# Editing an antibody Fv against a Fusarium RanBP2-type domain protein

The target is a RanBP2-type domain-containing protein from the Fusarium sambucinum species complex.

Target sequence: MAPITGIIDIHKNWRCDCGTINSIAEKYCTNCKEPRKKGSHALTHNNLKIGTLGTVFTDGREHWLYDKYSVDAYNLVVAEGC

Starting Fv, with VH and VL each numbered sequentially: VH: QVQLVQSGAEVKKPGSSVKVSCKASGYTFTYYLIHWVRQAPGQGLEWMGWILPQNGITQYNEKFKGRVTITADKSTSTAYMELSSLRSEDTAVYYCARQDNGLDYWGQGTTVTVSS VL: DIQMTQSPSSLSASVGDRVTITCKASQNIDLYLAWYQQKPGKAPKSLISSAFILQSGVPSRFSGSGSGTDFTLTISSLQPEDFATYFCQQIDNLPSTFGQGTKVEIK

Backbone model:
Amino acid sequence: MAPITGIIDIHKNWRCDCGTINSIAEKYCTNCKEPRKKGSHALTHNNLKIGTLGTVFTDGREHWLYDKYSVDAYNLVVAEGC
Amino acid sequence: QVQLVQSGAEVKKPGSSVKVSCKASGYTFTYYLIHWVRQAPGQGLEWMGWILPQNGITQYNEKFKGRVTITADKSTSTAYMELSSLRSEDTAVYYCARQDNGLDYWGQGTTVTVSS
Amino acid sequence: DIQMTQSPSSLSASVGDRVTITCKASQNIDLYLAWYQQKPGKAPKSLISSAFILQSGVPSRFSGSGSGTDFTLTISSLQPEDFATYFCQQIDNLPSTFGQGTKVEIK
């Protein structure tokens, strides 16, 4: 019963409650130093909102809830821009 | 604070076109999809399509393919839906709505009446 | 196209009753379902997204559950302002589709 954290490839950034946008590699906000938590925005590299952090488990695993149409819209952009 | 304000009611003749506007405020317009949904009198909701204002990419309900055009103007934060070759069956209230997981904010609706 | 079937089409209930509305998808839509409330002459109002997430400003008496094909909207204690038609929407596949609606009337 390992949860699938499911960080999808186009999920490059996240937005902290303080408003600062951070790379997905940063588990703590570079401005306010708080960890990402339920409600944090999932963003593409050009900051299209594609989802929200739903759950952070006590062992540090994360469950992100992605907005399927926003993900599809971004993937269409990538397919056509190349 | 998020608000979508649509243009006023329209009365149209069959065969003509209508263009409905949807002005967004209170958020970053280019970061969210805008959908268009219509509701005929006494009926349910029917999805027409969406646009990503950032770059103009659209998806349409096949039912309306060839008759509907959805556009966006980033400089005015306004989305548009144009429906051509109008028929009496197109009489409905037309809504714009913002995508954030579901359709979290809706415009007030624009009544389009098609009659001869 | 994914067909969304709501049950019941209408119901009458008293203030304080627990009301349950179901929505069934013709295929697996995971958790990509939203619930809306619509009053006569008004735009729909978002209640629930992702099957279970309560939207900001929506009273806690509203809740959503389910995944896959079977979904439920529950009003734990019906209030006079809850007279409305309720719609589900799948946002999993194109075209997006809505249930036919459930009209809630006070007895």

Every structure described here, and every gain, loss or lack of change, is a computed estimate rather than a measurement.

## VL Ile91Glu

The starting design is the first reference. Its VL Ile91, in CDR-L3, packs against Tyr69 on a target helix. Replacing it with glutamate is predicted to be advantageous, and the mutant becomes the reference. Glutamate keeps the Tyr69 contact but brings a negative charge close to target Asp67, so the contacts do not explain the gain.

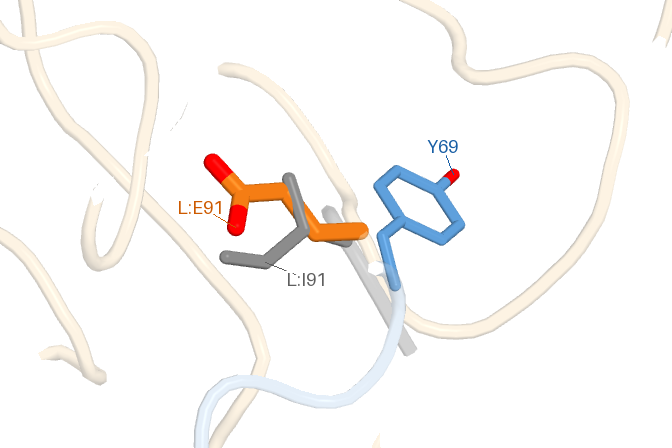
VL Ile91Glu beside target Tyr69, with the old side chain gray, the new one orange and target residues blue. Dashes in these pictures mark polar contacts in a single prediction; a bond that most other predictions lack is treated as absent in the text.

## VH Tyr31Asn

VH Tyr31, in CDR-H1, rests against target Asn47 and forms a backbone-to-backbone hydrogen bond with target Lys49. Asparagine is predicted to be tolerated, leaving the reference unchanged. It preserves both contacts and adds a hydrogen bond to the Asn47 backbone, suggesting that an aromatic ring is dispensable here.

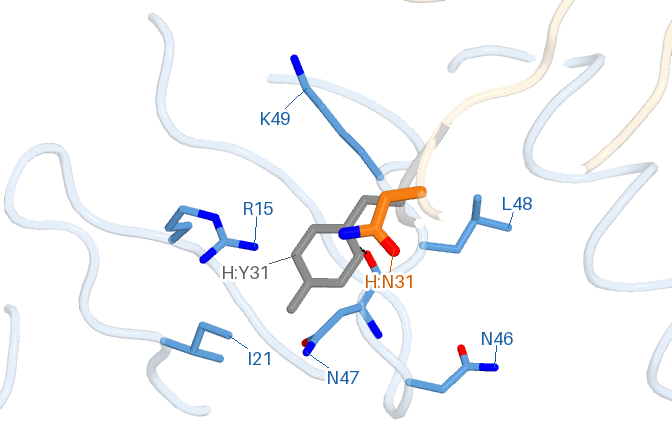
VH Tyr31Asn with target Asn47, Lys49 and their neighbors.

## VH Leu33Gln

VH Leu33, also in CDR-H1, lies against Tyr69 and Ala73 of the target helix. The glutamine mutant ranks far worse and is discarded. It yields no reliable model of the complex, so its contacts are unknown. A polar amide is plausibly a poor match for this nonpolar patch.

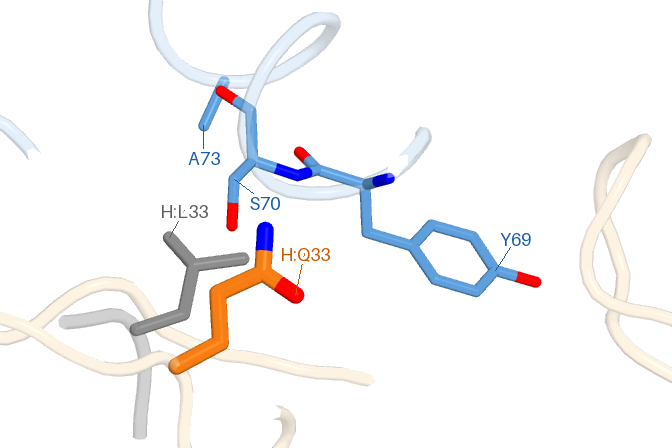
VH Leu33Gln with target Tyr69, Ser70 and Ala73.

## VH Leu52Phe

In CDR-H2, VH Leu52 touches Leu48 in a target loop. With phenylalanine in its place, the design ranks about the same, and leucine stays. The ring also reaches target Ala73 and Val77, but broader nonpolar contact alone appears insufficient for a gain.

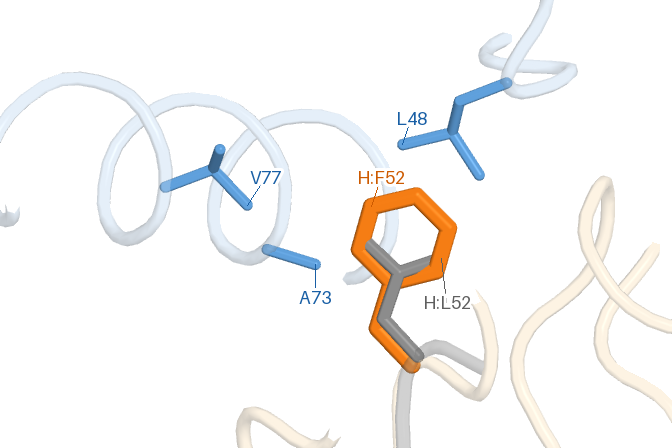
VH Leu52Phe among target Leu48, Ala73 and Val77.

## VH Asn55Phe

VH Asn55, further along CDR-H2, only grazes target Val77. The phenylalanine mutant ranks better and becomes the reference. Its ring packs against target Asn46, Val77 and Cys82, probably covering surface that the small amide leaves exposed. The gain comes despite losing a hydrogen bond from VH Gln54 to target Asn46 and a salt bridge from VL Asp92 to target Lys68.

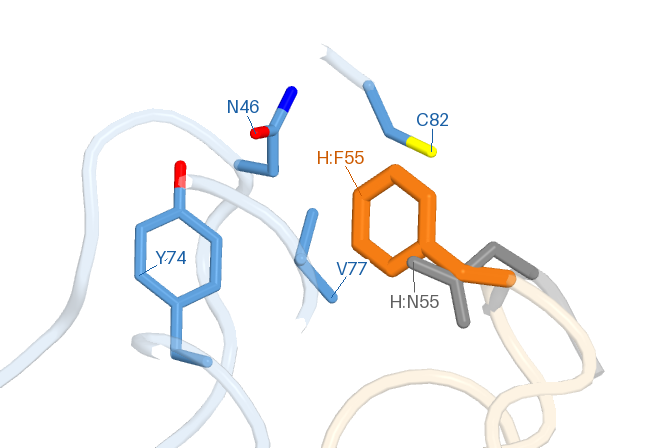
VH Asn55Phe with target Asn46, Tyr74, Val77 and Cys82.

## VH Tyr32Ser and VH Asp100Glu

Both original residues pack against target Lys49. VH Asp100, in CDR-H3, also forms a salt bridge with it and lies near target Asp67. Together, the edits are predicted to be severely damaging, and neither is kept.

Serine makes no stable target contact, whereas glutamate retains the salt bridge and adds a backbone hydrogen bond to Lys49. Two backbone hydrogen bonds disappear, from VH Tyr31 to target Lys49 and from VH Asn101 to target Asp67. Lost packing or shifted loops could be responsible, but the two edits cannot be separated.

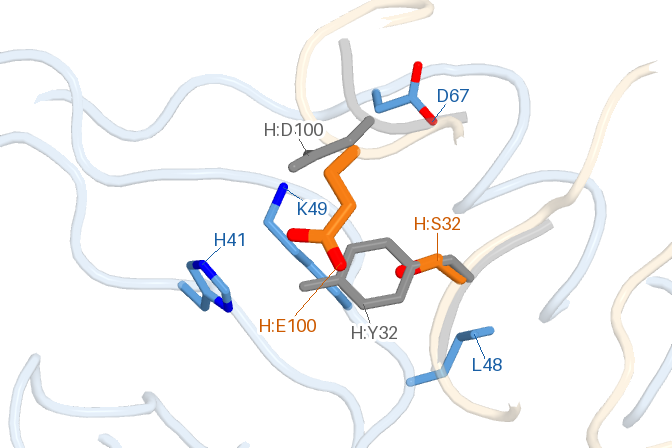
VH Tyr32Ser and VH Asp100Glu with target His41, Leu48, Lys49 and Asp67.

## VH Tyr31Arg

This edit puts a positive charge in place of VH Tyr31, which touches target Asn47 and bonds to the target Lys49 backbone. The predicted effect is neutral, so tyrosine remains. Arginine gives up the Asn47 contact and approaches the like-charged target Arg15, yet the backbone bond survives. Since asparagine is also tolerated, this position seems to depend little on its side chain.

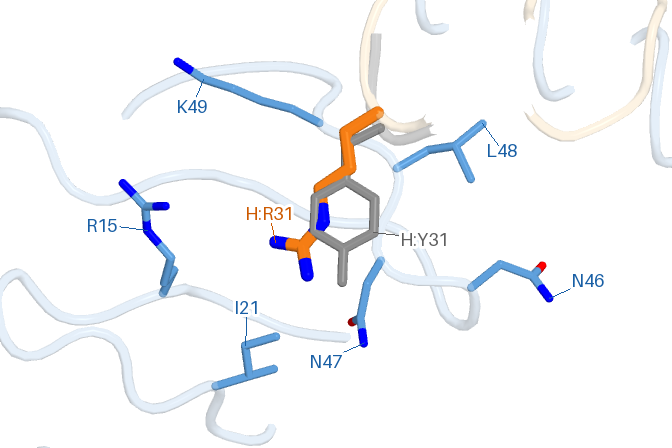
VH Tyr31Arg with target Arg15, Asn47, Lys49 and nearby residues.

## VH Leu52Tyr

In the current reference, VH Leu52 contacts target Leu48 and Ala73. Tyrosine is predicted to be advantageous and is carried forward. It packs against target Leu48, Ala73 and Val77, as phenylalanine does, and adds a hydrogen bond to target Asn46. The hydroxyl may make the difference, although the phenylalanine mutant has an earlier background. The salt bridge between VL Asp92 and target Lys68 also returns.

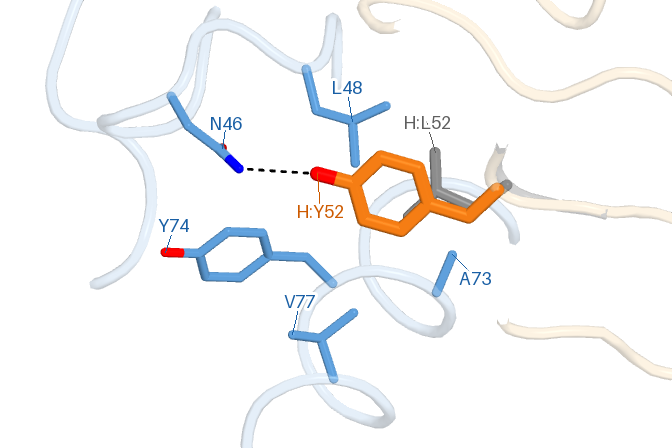
VH Leu52Tyr with target Asn46, Leu48, Ala73, Tyr74 and Val77.

## VL Asp92Asn

VL Asp92, in CDR-L3, holds target Lys68 through a salt bridge and a backbone hydrogen bond. Swapping it for its uncharged counterpart is predicted to be tolerated, and the reference stands. Asparagine loses both interactions and simply packs against the lysine, which suggests that the charge pair contributes little.

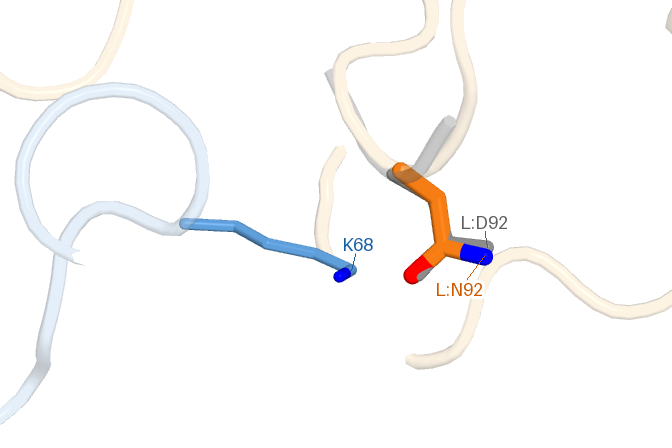
VL Asp92Asn beside target Lys68.

## VH Gln99His

VH Gln99, in CDR-H3, hydrogen-bonds to target Asp67 and packs against both Asp67 and Tyr69. The histidine mutant ranks worse and is set aside. Histidine makes the same contacts, so they offer no direct explanation. Its rigid ring may disturb the surrounding fit, since VH Leu33 loses touch with target Ser70 and VL Ile53 with target Leu65.

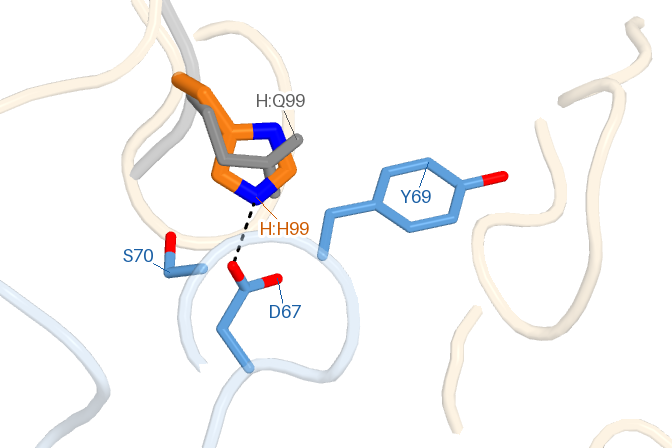
VH Gln99His with target Asp67, Tyr69 and Ser70.

## VH Tyr32Asp and VH Gln99Leu

VH Tyr32 lies against target Lys49, while VH Gln99 engages target Asp67 and Tyr69. This double mutant ranks far worse and is dropped. Aspartate hardly reaches Lys49, and leucine keeps only the Tyr69 contact, having no polar group to offer Asp67. VL Asn93 also loses its backbone hydrogen bond to target Tyr69. Either edit, or their combination, could account for the decline.

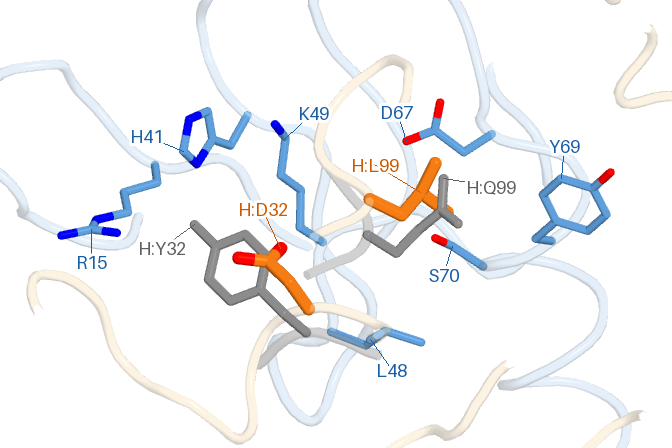
VH Tyr32Asp and VH Gln99Leu with target Lys49, Asp67, Tyr69 and their neighbors.

## VH Tyr52Phe

This edit removes only the hydroxyl of VH Tyr52, which bonds to target Asn46 while the ring contacts Leu48, Ala73 and Val77. The change is predicted to be severely damaging, so tyrosine is retained. All three packing contacts persist, but the hydrogen bond is gone. This supports a role for the hydroxyl, although one bond may not explain so large a drop.

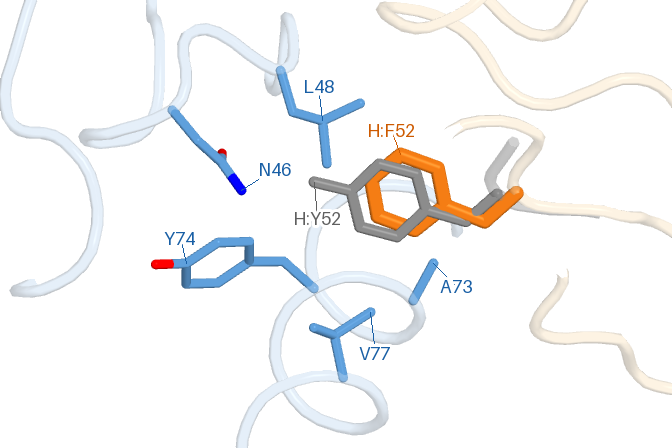
VH Tyr52Phe with target Asn46, Leu48, Ala73, Tyr74 and Val77.

## VH Tyr32Asp and VL Asp92Tyr

VH Tyr32 packs against target Lys49, and VL Asp92 makes a salt bridge and a backbone hydrogen bond with target Lys68. The pair of edits is predicted to be advantageous, and both enter the reference.

VH Asp32 now forms a salt bridge with Lys49. VL Tyr92 keeps the backbone bond and packs against Lys68, whose long side chain can suit an aromatic partner. Nearby, VH Tyr31 trades its target Asn47 and Lys49 contacts for Arg15 and His41, and VH Phe55 reaches target Leu48. Neither edit can be credited alone, but VH Asp32 is evidently acceptable in this setting, which casts suspicion on VH Gln99Leu in the earlier pair.

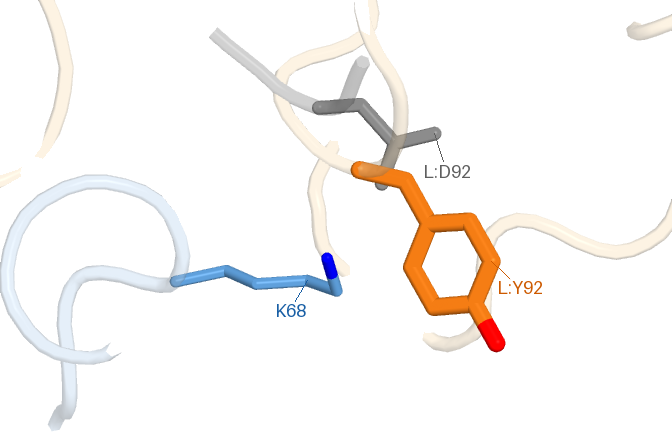
VL Asp92Tyr beside target Lys68.

## VL Ser96Tyr

The small VL Ser96, in CDR-L3, touches target Tyr69 and makes a backbone hydrogen bond with it. Tyrosine ranks far worse here and is not adopted. It still contacts Tyr69 and gains a hydrogen bond to target Asp72, but the backbone bond is lost, as is the packing of VH Trp50 against Tyr69. The added bulk probably crowds the pocket around that target ring.

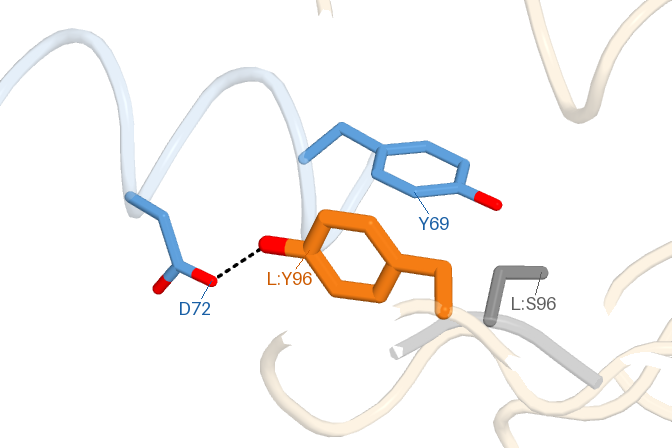
VL Ser96Tyr with target Tyr69 and Asp72.

## VH Tyr52Val

In this reference, VH Tyr52 packs against target Leu48, Ala73 and Val77, though its hydrogen bond to Asn46 is no longer seen. Valine is predicted to be damaging, and tyrosine stays. The short side chain just brushes Leu48 and Ala73 and misses Val77. Taken with the leucine and phenylalanine results, this suggests that the site favors both reach and a polar tip.

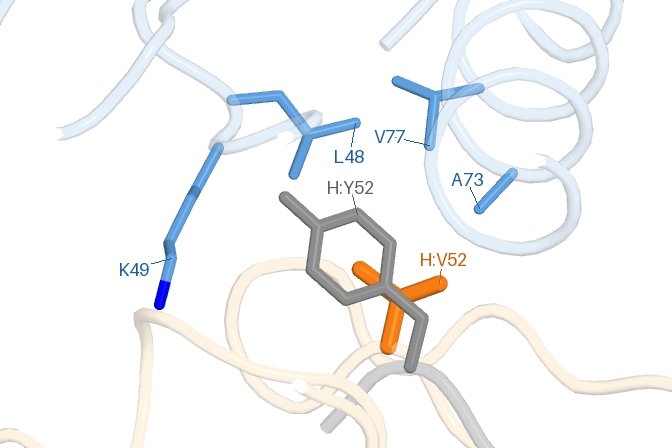
VH Tyr52Val with target Leu48, Lys49, Ala73 and Val77.

## VL Asn93Phe

VL Asn93, in CDR-L3, contributes a backbone hydrogen bond to target Tyr69. A phenylalanine mutant ranks about level with the reference and is not taken forward. The bond persists and the ring finds no new partner, as expected of a position that acts mainly through its backbone.

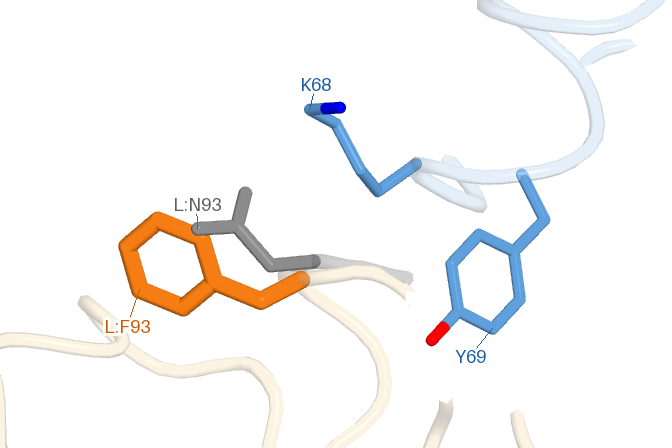
VL Asn93Phe with target Lys68 and Tyr69.

## VL Tyr32Ile and VL Glu91Lys

VL Tyr32, in CDR-L1, packs against target Lys68, while VL Glu91 touches target Tyr69 and sits near the like-charged Asp67. Changing both is predicted to be severely damaging, so the reference holds.

Lysine keeps the Tyr69 contact and forms a salt bridge with Asp67, but isoleucine leaves Lys68 and only skims target Tyr66. VH Tyr31 and VH Phe55 also lose their recently gained contacts. The cause cannot be assigned to one edit, but an attractive new charge pair does not guarantee a better design.

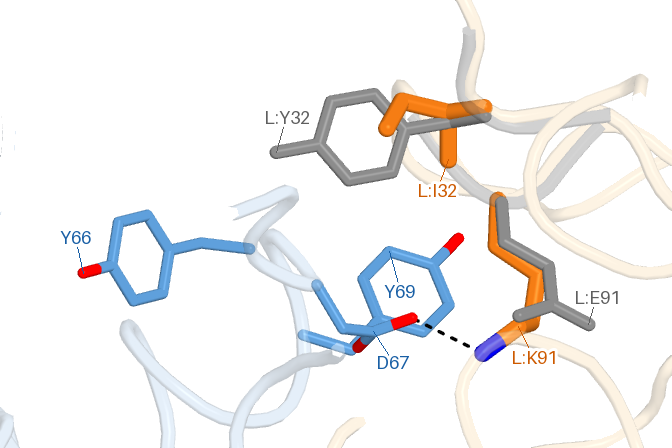
VL Tyr32Ile and VL Glu91Lys with target Tyr66, Asp67 and Tyr69, with the old binder laid onto the new pose.

## The resulting design

The best design carries VH Tyr32Asp, Leu52Tyr and Asn55Phe, together with VL Ile91Glu and Asp92Tyr. It ranks far better than the start, and its interface is predicted with confidence.

Final sequence: VH: QVQLVQSGAEVKKPGSSVKVSCKASGYTFTYDLIHWVRQAPGQGLEWMGWIYPQFGITQYNEKFKGRVTITADKSTSTAYMELSSLRSEDTAVYYCARQDNGLDYWGQGTTVTVSS VL: DIQMTQSPSSLSASVGDRVTITCKASQNIDLYLAWYQQKPGKAPKSLISSAFILQSGVPSRFSGSGSGTDFTLTISSLQPEDFATYFCQQEYNLPSTFGQGTKVEIK

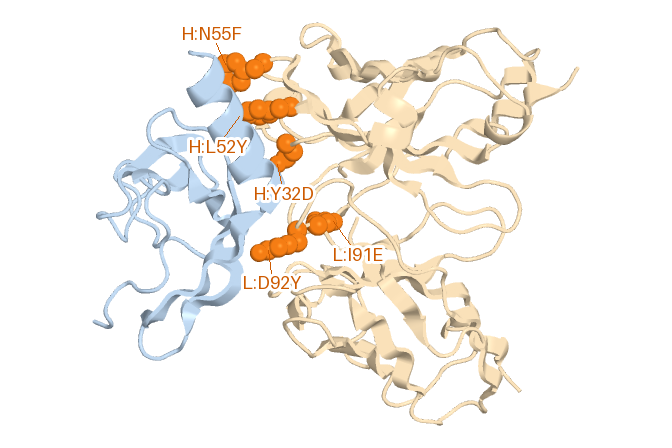
The whole final complex, with the target pale blue, the binder pale orange and side chains that differ from the start as orange spheres.

## What this target wants from a binder

The modelled interface centers on target Tyr69, surrounded by VH Leu33, His35 and Trp50 and by VL Glu91, Asn93, Leu94 and Ser96. Here the predictions favor a nonpolar side chain at VH 33 and a small one at VL 96. They also prefer glutamate to isoleucine at VL 91, for reasons that remain unclear.

Across target Leu48, Ala73, Val77 and Cys82, the predictions favor aromatic coverage: phenylalanine at VH 55 and specifically tyrosine at VH 52. Beside target Asp67 and Ser70, they favor the flexible, polar glutamine at VH 99.

The two target lysines are met differently in the best model. Lys49 pairs with aspartates at VH 32 and 100, whereas Lys68 packs against tyrosines at VL 32 and 92, although the evidence for these choices comes largely from paired edits. VH 31 and VL 93 appear permissive.

The predictions argue against putting a polar amide at VH 33, crowding Tyr69 from VL 96, shortening VH Tyr52 or removing its hydroxyl, and replacing VH Gln99 with histidine or, less certainly, leucine. They also caution against choosing an edit merely because it adds a hydrogen bond or salt bridge, since several mutants gain one and still rank far worse.